# Tuning a minibinder against RskA, swap by swap

The target was the anti-sigma K factor RskA C-terminal domain-containing protein from Sphingomonas sp., possibly just one domain of it. The starting design was a helical minibinder of 91 residues. Every structure and binding outcome here was predicted by computer, not measured.

Target sequence: MLVAALGTEKPVPAVFEPATGRLRLAGSPAVAAGRVAQLWVIGGDATPHALGLLGDGDNALVLTGVDAARLVAGATLAVSDEPPGGSPQSTPTGPVVATGALRAV

Starting design: SREERLFLQALSALAIALFSGEVEDPEPYLERYRKARAAPPRFRREALRRHVREYRRVVRRYRGDPEAVRRARRVIRVFERLIREVERELQ

Predicted starting complex, target first:
């Protein structure tokens, strides 16, 4: 199990189970009206990789293959504030509004 | 172009590292940024300016979260220095 807390004031807990590829967030960091929250991971290659868009409330993603392999202890999860549908490019186009490092538990 | 995409990748990585605050020494991220400067300087300046504008929105919108504001200001300070460097290349 890997855990992270996204943000500071009202942190969003994130839990990743490597055996199943399940990533669960208890909430979503706030973004501007008409925008969408997008989740990224950055780790050993120092390149942000998109994991998916977050909806209001709790979120559940099932990660496979290379995406799942990037979620290791010490990797950083980041949430950016993006246009509808997410970033139009392979990297964030809006500002990062929350981050948290993954830790083993 | 490829050079522009590589620059945006390096810039995004640097912004995330600076925002997170878990990188004691940003120099490896700055070095990657320097290696990605094949993109035209006018493109690099505009990409940096866009990031500064976006992080200023965080400063305004998240006034009730002092840590998020401090993190956004950290990104802004570094990127404003990088903008001045690009401007010297242009003039």
């Amino acid at each position: 199990m890997l855990v992270a807390a996204l943000g500071t004031e009202k942190p969003v807990p994130a839990v990743f189970e490597p055996a199943t590829g399940r990533l669960r967030l208890a909430g979503s960091p706030a973004v501007a009206a008409g925008r969408v929250a997008q989740l990224w991971v950055i780790g050993g290659d120092a390149t942000p990789h998109a994991l998916g868009l977050l909806g209001d409330g709790d979120n559940a993603l099932v990660l496979t293959g290379v995406d799942a392999a990037r979620l290791v202890a010490g990797a950083t999860l980041a949430v950016s504030d993006e246009p509808p549908g997410g970033s139009p490019q392979s990297t964030p186009t809006g500002p990062v509004v929350a981050t948290g490092a993954l830790r083993a538990v | 172009s490829r050079e522009e995409r590589l620059f945006l990748q390096a810039l995004s990585a640097l912004a995330i590292a600076l925002f997170s605050g878990e990188v004691e020494d940003p120099e490896p991220y700055l070095e990657r940024y320097r290696k990605a400067r094949a993109a035209p300087p006018r493109f690099r300046r505009e990409a940096l300016r866009r990031h500064v504008r976006e992080y200023r929105r965080v400063v305004r919108r998240y006034r009730g979260d002092p840590e998020a504001v401090r993190r956004a200001r950290r990104v802004i300070r570094v990127f404003e220095r990088l903008i001045r460097e690009v401007e010297r290349e242009l003039q």

The binder's first helix lay across the target, with Q9 and S12 against target T91, I16 against target P48 and A78, and F19 along the target's stretch from V96 to T99. From helix 2, R32 hydrogen bonded to the target loop carrying A46 and T47. Helix 3 set E54, Y55 and V58 around target P95, while helix 4 reached target T8 and T99.

A script chose the swaps. Each mutant was built on, and compared with, the best design so far, called the template.

## 1. S12N

S12N rendered the binder far less potent at binding the target, by prediction. The small serine in helix 1 had rested against target T91, and with asparagine the binder could not be placed reliably at all. Both side chains are polar, so the extra bulk may have been the trouble. The template stayed.

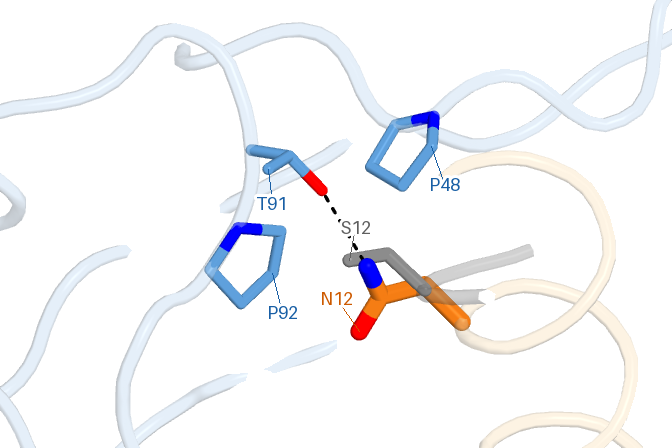
S12N beside target P48, T91 and P92, with the old side chain gray, the new one orange and the target's residues blue. Each close-up shows one of several predicted models, with close polar atoms joined by dashes; the text counts only contacts that most of the models share.

## 2. R32K

With R32K swapped in, the design ended up a stronger predicted binder. Lysine kept the arginine's hydrogen bonds to target T47 and the A46 backbone, added one to the D45 backbone, and lay against A46. Its slimmer, flexible tip plausibly fitted this loop better than arginine's broad one. This mutant became the template.

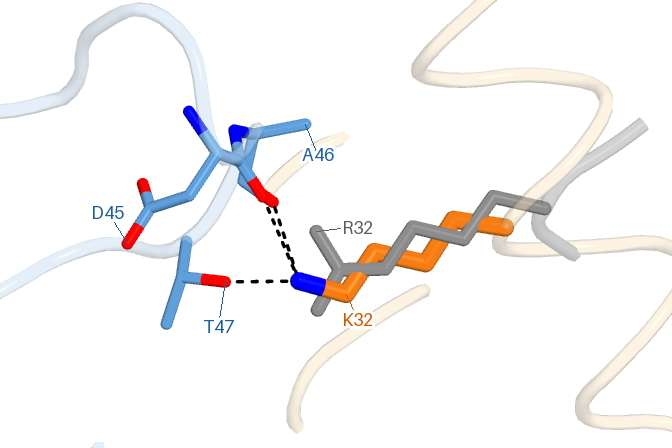
R32K with target D45, A46 and T47.

## 3. Q9E, K32L, R61E and P66E

Together, Q9E, K32L, R61E and P66E made predicted binding weaker. Leucine at 32 lost the lysine's hydrogen bonds and only grazed target A46. Glutamate at 61 gave up a hydrogen bond to the target's V31 backbone, and glutamate at 66 put negative charge near the target's own E9. Position 9 kept its neighbours. With several plausible culprits, no swap could be singled out, and all were dropped.

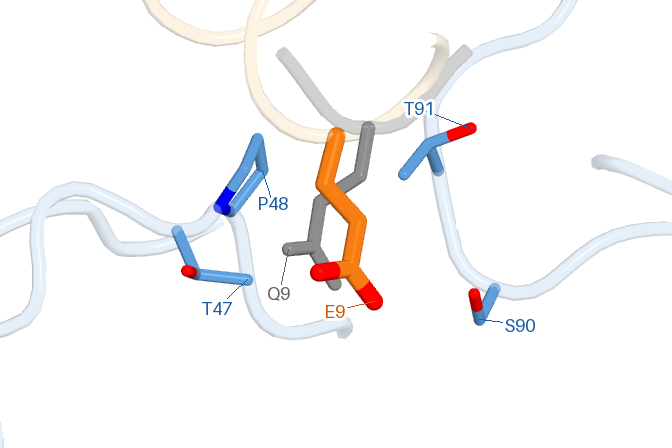
Q9E with target T47, P48, S90 and T91.

## 4. Q9F and F19M

The variant with Q9F and F19M was expected to bind far more weakly than the template. Phenylalanine at 9 added contact with target S90. At 19, however, the ring had spanned target V96, V97 and A98, and methionine reached only V96. A flexible chain may be a poor substitute for a broad ring there, though Q9F could share the blame. Neither was kept.

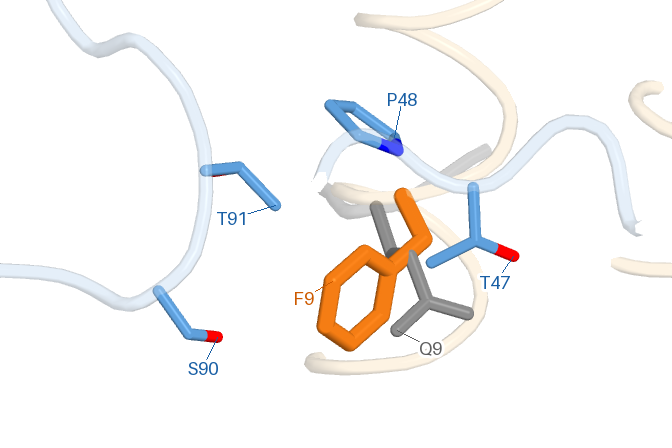
Q9F with target T47, P48, S90 and T91.

## 5. S12Y and E67S

S12Y and E67S rendered the binder far less potent in the prediction. Tyrosine left target T91 to lie against P92 and T93, hydrogen bonding to their backbones, while serine at 67 gained a hydrogen bond to target T8. Meanwhile, binder Y55 stopped resting against target V96. The new bonds did not rescue the pair, perhaps because position 12 had little room for a ring. Both were discarded.

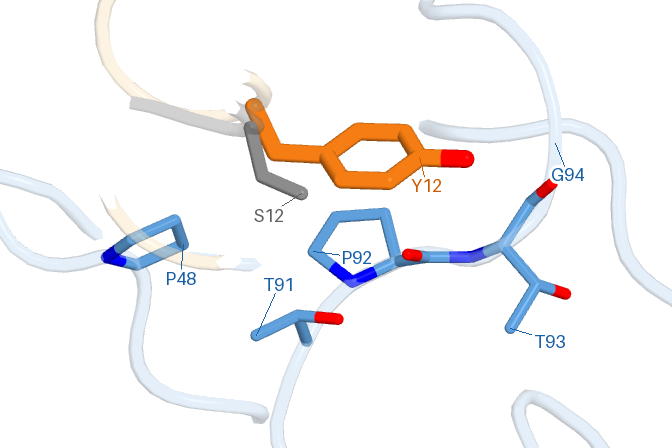
S12Y with target P48 and the loop from T91 to G94.

## 6. K32H and R71L

Swapping in K32H and R71L left a far weaker predicted binder. Histidine still touched target A46 but made none of lysine's hydrogen bonds to the D45 to T47 loop, probably for lack of reach. Position 71 had only brushed the target and still did as leucine. That made K32H the likelier cause, although it was not tested alone. The template was unchanged.

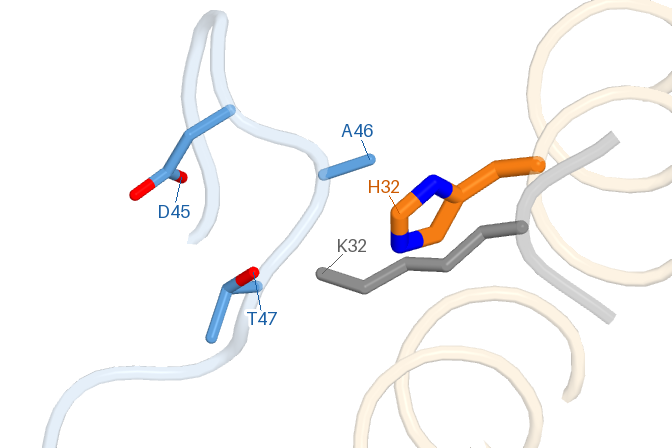
K32H with target D45, A46 and T47.

## 7. E54N and A68K

E54N and A68K made computed binding stronger. In helix 3, the glutamate had simply leaned on target P95, whereas asparagine also touched G94 and hydrogen bonded to the T93 backbone. In helix 4, lysine reached the target's V97 backbone, where alanine had made no lasting contact. Both new side chains can donate hydrogen bonds to exposed carbonyls, so either or both may have helped. The pair entered the template.

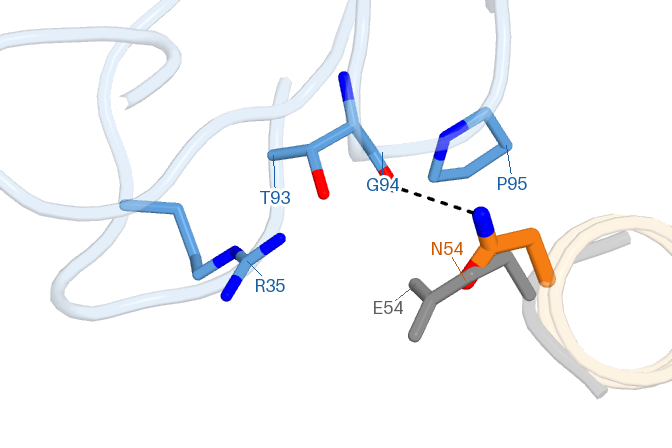
E54N with target R35, T93, G94 and P95.

## 8. S12E and A13M

The variant with S12E and A13M was predicted to bind far more weakly than the template. Serine had sat against target T91, and alanine had lightly touched target I42, A46 and P48. With both enlarged, no dependable bound arrangement emerged. Crowding beneath helix 1 was a reasonable guess, and the mutant was set aside.

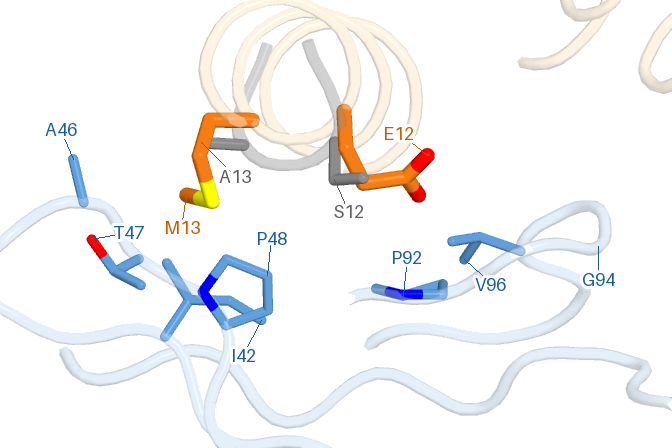
S12E and A13M with target I42, A46, T47, P48, P92, G94 and V96.

## 9. P66D

P66D rendered the binder neither appreciably more nor less potent, as modelled. The proline in helix 4 had only skimmed the target's E9, and aspartate made no persistent contact. Little seemed to be at stake at this edge, and the template kept its proline.

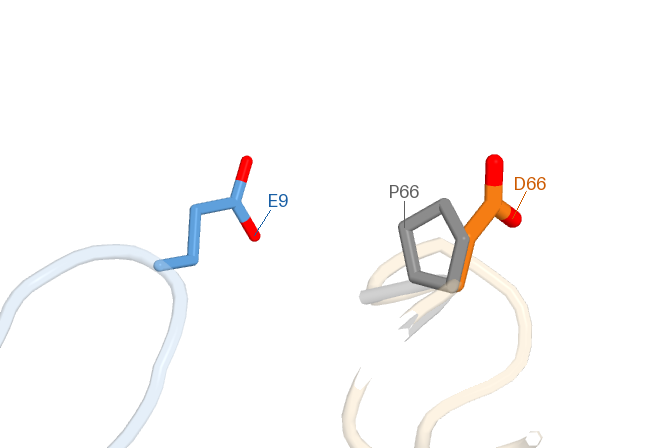
P66D near target E9.

## 10. R5E

With R5E swapped in, the design was expected to bind much like the template. Neither side chain held a contact with the target from this spot early in helix 1, which probably explained why reversing the charge mattered so little. The swap was not adopted here.

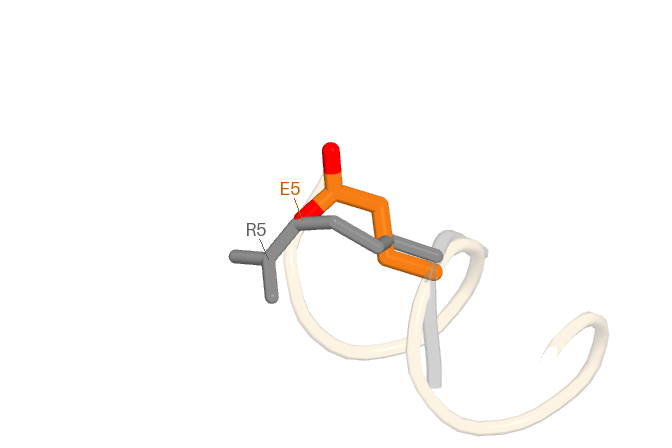
R5E, with no target residue close enough to be drawn.

## 11. A13R and I16V

A13R and I16V made predicted binding weaker. Arginine lay against target A46 and T47 and hydrogen bonded to T47, but binder K32 lost its hold on A46, as though the two long side chains were competing. The shorter valine touched target I42 in place of isoleucine's P48 and A78. Either change could have cost something, and neither was carried forward.

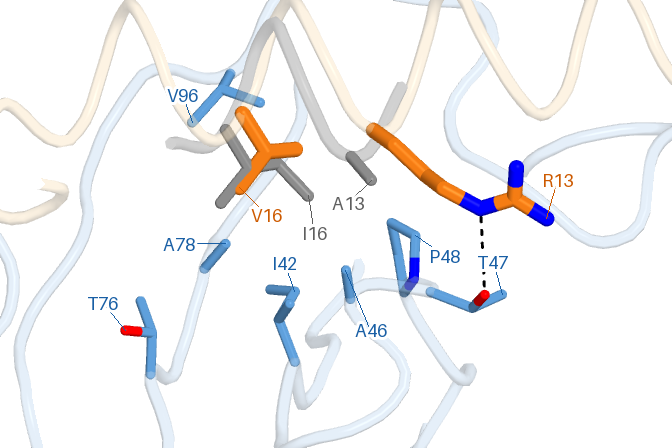
A13R and I16V with target I42, A46, T47, P48, T76, A78 and V96.

## 12. F19K and R71K

The variant with F19K and R71K was computed to bind far more weakly than the template. Lysine at 19 touched target V96 and hydrogen bonded to its backbone, but lost V97. Binder S20 and Y62 also came away from target T99 and V97, respectively. Since position 71 kept its contact with target T8, the likelier problem was trading a ring for a charge on a largely nonpolar patch. The template stood.

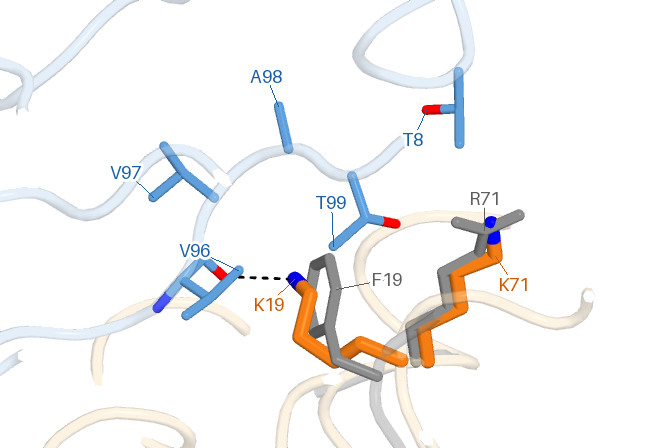
F19K and R71K with target T8 and V96 to T99.

## 13. L8E and Y29E

L8E and Y29E rendered the binder about as potent as before, by prediction. Position 8 only brushed target Q89 and T91 with either side chain. Glutamate at 29 gave up the tyrosine's contact with target A46, while binder I16 picked up target V96. The tyrosine's contact looked dispensable in this setting, but with no gain the swaps were left behind.

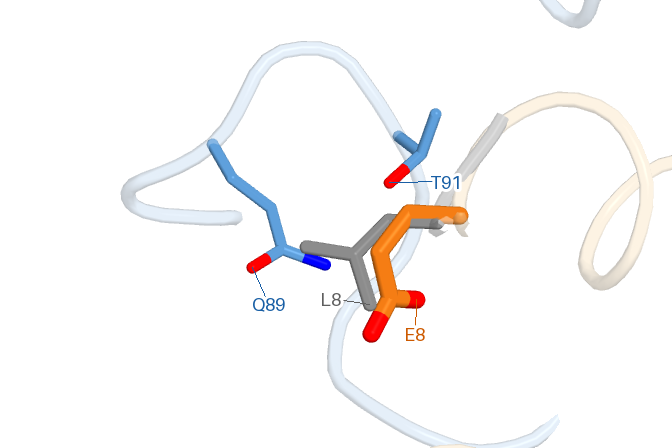
L8E near target Q89 and T91.

## 14. E22L

Swapping in E22L gave a weaker predicted binder. From the loop after helix 1, glutamate had hydrogen bonded to the target's A101 backbone. Leucine lay against G100 and A101, but its side chain cannot hydrogen bond. This strand apparently favored a polar partner over extra nonpolar contact, so E22 stayed.

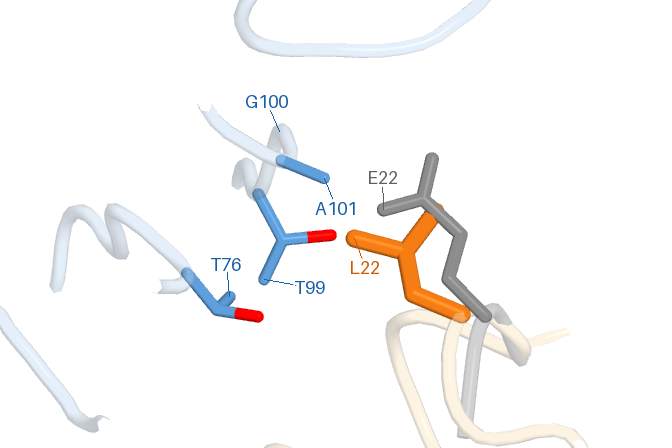
E22L with target T76, T99, G100 and A101.

## 15. Q9L and E67N

Q9L and E67N made modelled binding weaker. Leucine touched target T47 and T91 just as glutamine had, though without a polar group to offer those threonines. Asparagine gained a hydrogen bond to target T8, but binder D65 lost its own bond to T8, and binder R71 slipped off it too. The contacts did not settle which swap hurt, and both were dropped.

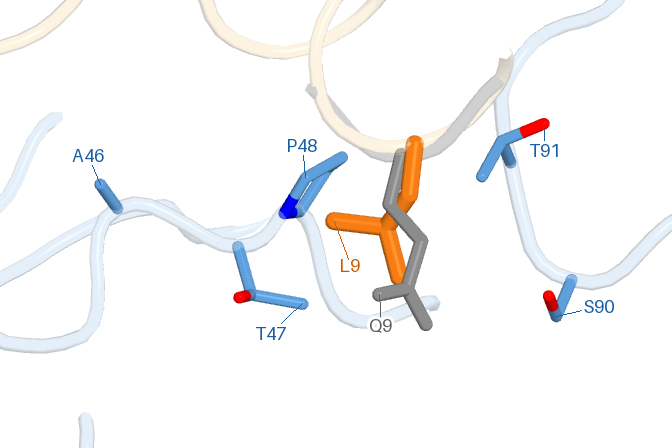
Q9L with target A46, T47, P48, S90 and T91.

## 16. K35R

The K35R variant was expected to bind on par with the template. This helix 2 position made no lasting contact with the target as either lysine or arginine, and the charge stayed the same. The template retained lysine.

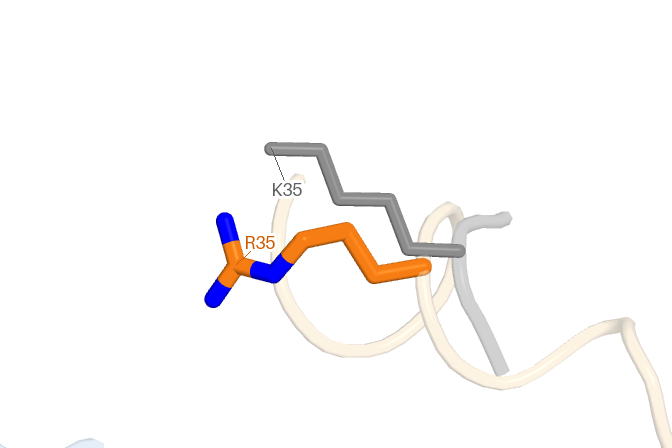
K35R, with no target residue near enough to be drawn.

## 17. A13D

A13D rendered the binder far less potent in the prediction. Where alanine had lightly touched target I42, A46 and P48, aspartate pressed against A46, and binder K32 lost its hydrogen bond to the target's D45 backbone. This lone swap suggested that a larger, charged group fitted poorly in that snug, nonpolar spot. It was not kept.

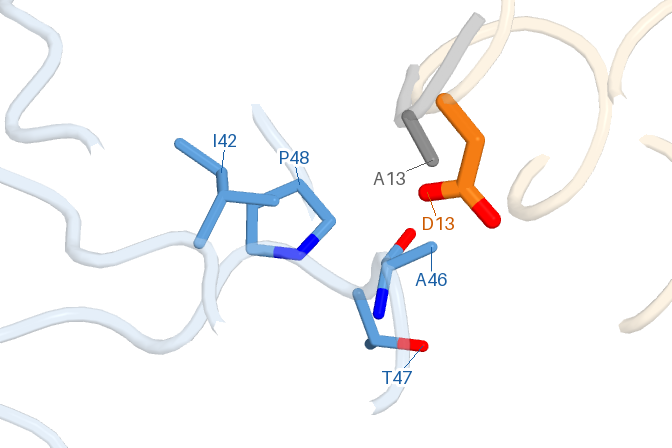
A13D with target I42, A46, T47 and P48.

## 18. Q9S, A13F, I16S and R50L

With Q9S, A13F, I16S and R50L swapped in, the design ended up a far weaker predicted binder, and it shifted on the target. Phenylalanine met target A46 and P48, and the previously unengaged position 50 reached target P88, Q89 and T93. But serine at 9 lost target T91, serine at 16 lost target P48 and A78, and binder F19 and S20 left the target's V96 to T99 stretch. Bulk at 13 and a hollow at 16 may have tipped helix 1. None of the swaps survived.

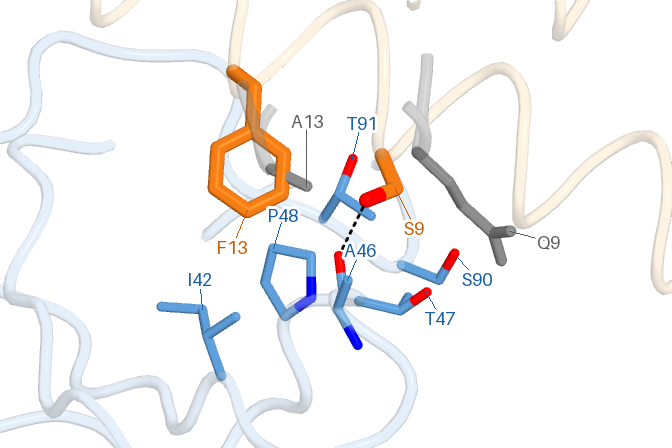
Q9S and A13F with target I42, A46, T47, P48, S90 and T91.

## 19. R5E, A13G, P26L and Y29F

R5E, A13G, P26L and Y29F made predicted binding stronger. Phenylalanine kept the tyrosine's contact with target A46 and added I42, a natural partner for a ring without a hydroxyl. Glycine skimmed the same residues as alanine, perhaps leaving more room. Binder I16 gained target V96, although K32 lost its bond to the target's A46 backbone.

Glutamate at 5 only grazed target S90 and had made little difference alone, while position 26 stayed clear of the target. The swaps at 13 and 29 were therefore the likelier contributors, but neither was isolated. All four were kept.

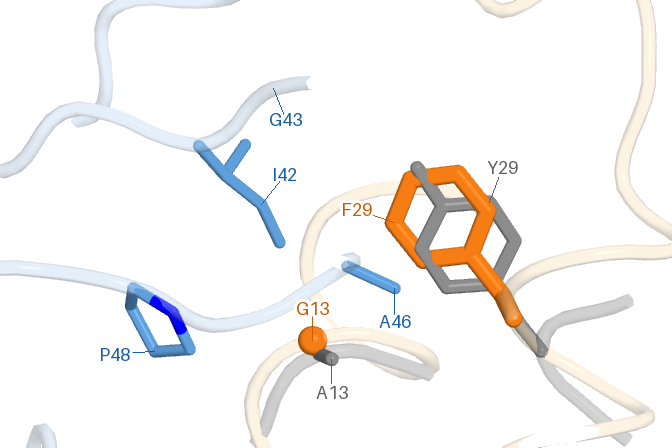
Y29F and A13G with target I42, G43, A46 and P48.

## What this target wants

That last mutant was the best design overall, carrying R5E, A13G, P26L, Y29F, R32K, E54N and A68K. Its predicted binding was far stronger than the starting design's, and its interface was modelled with confidence.

Final design: SREEELFLQALSGLAIALFSGEVEDLEPFLEKYRKARAAPPRFRREALRRHVRNYRRVVRRYRGDPEKVRRARRVIRVFERLIREVERELQ

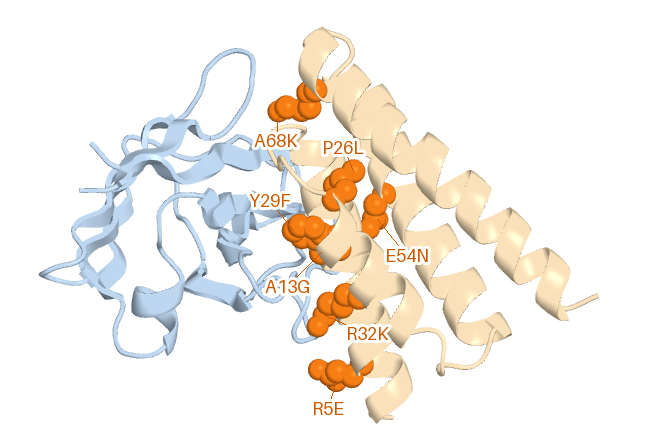
The whole final complex, with the target pale blue, the binder pale orange and the side chains that differ from the start as orange spheres.

The predictions favored a close-fitting helix 1, with serine at 12 against target P48 and T91, and glycine or alanine at 13. Beside these, they favored nonpolar bulk: binder I16 on target P48, A78 and V96, and F19 on target V96, V97 and T99. The best design also set F29 against target I42 and A46, and kept Q9 between target T47 and T91. Binder Y55, V58 and Y62 lined target P95 to V97, but were never varied.

Around that core, the predictions favored polar side chains able to reach the target's backbone. The clearest cases were binder K32 at the target's D45 to T47 loop and E22 at target A101. Binder N54 and K68, which helped as a pair, reached target T93 and V97.

The things to avoid, by these predictions, were larger side chains at 12 or 13 and giving up the hydrogen bonds at 22 or 32. Every mutant that shrank I16 or replaced Q9 or F19 also fared worse, though always alongside other swaps. Lone swaps at the peripheral positions 5, 35 and 66 changed little.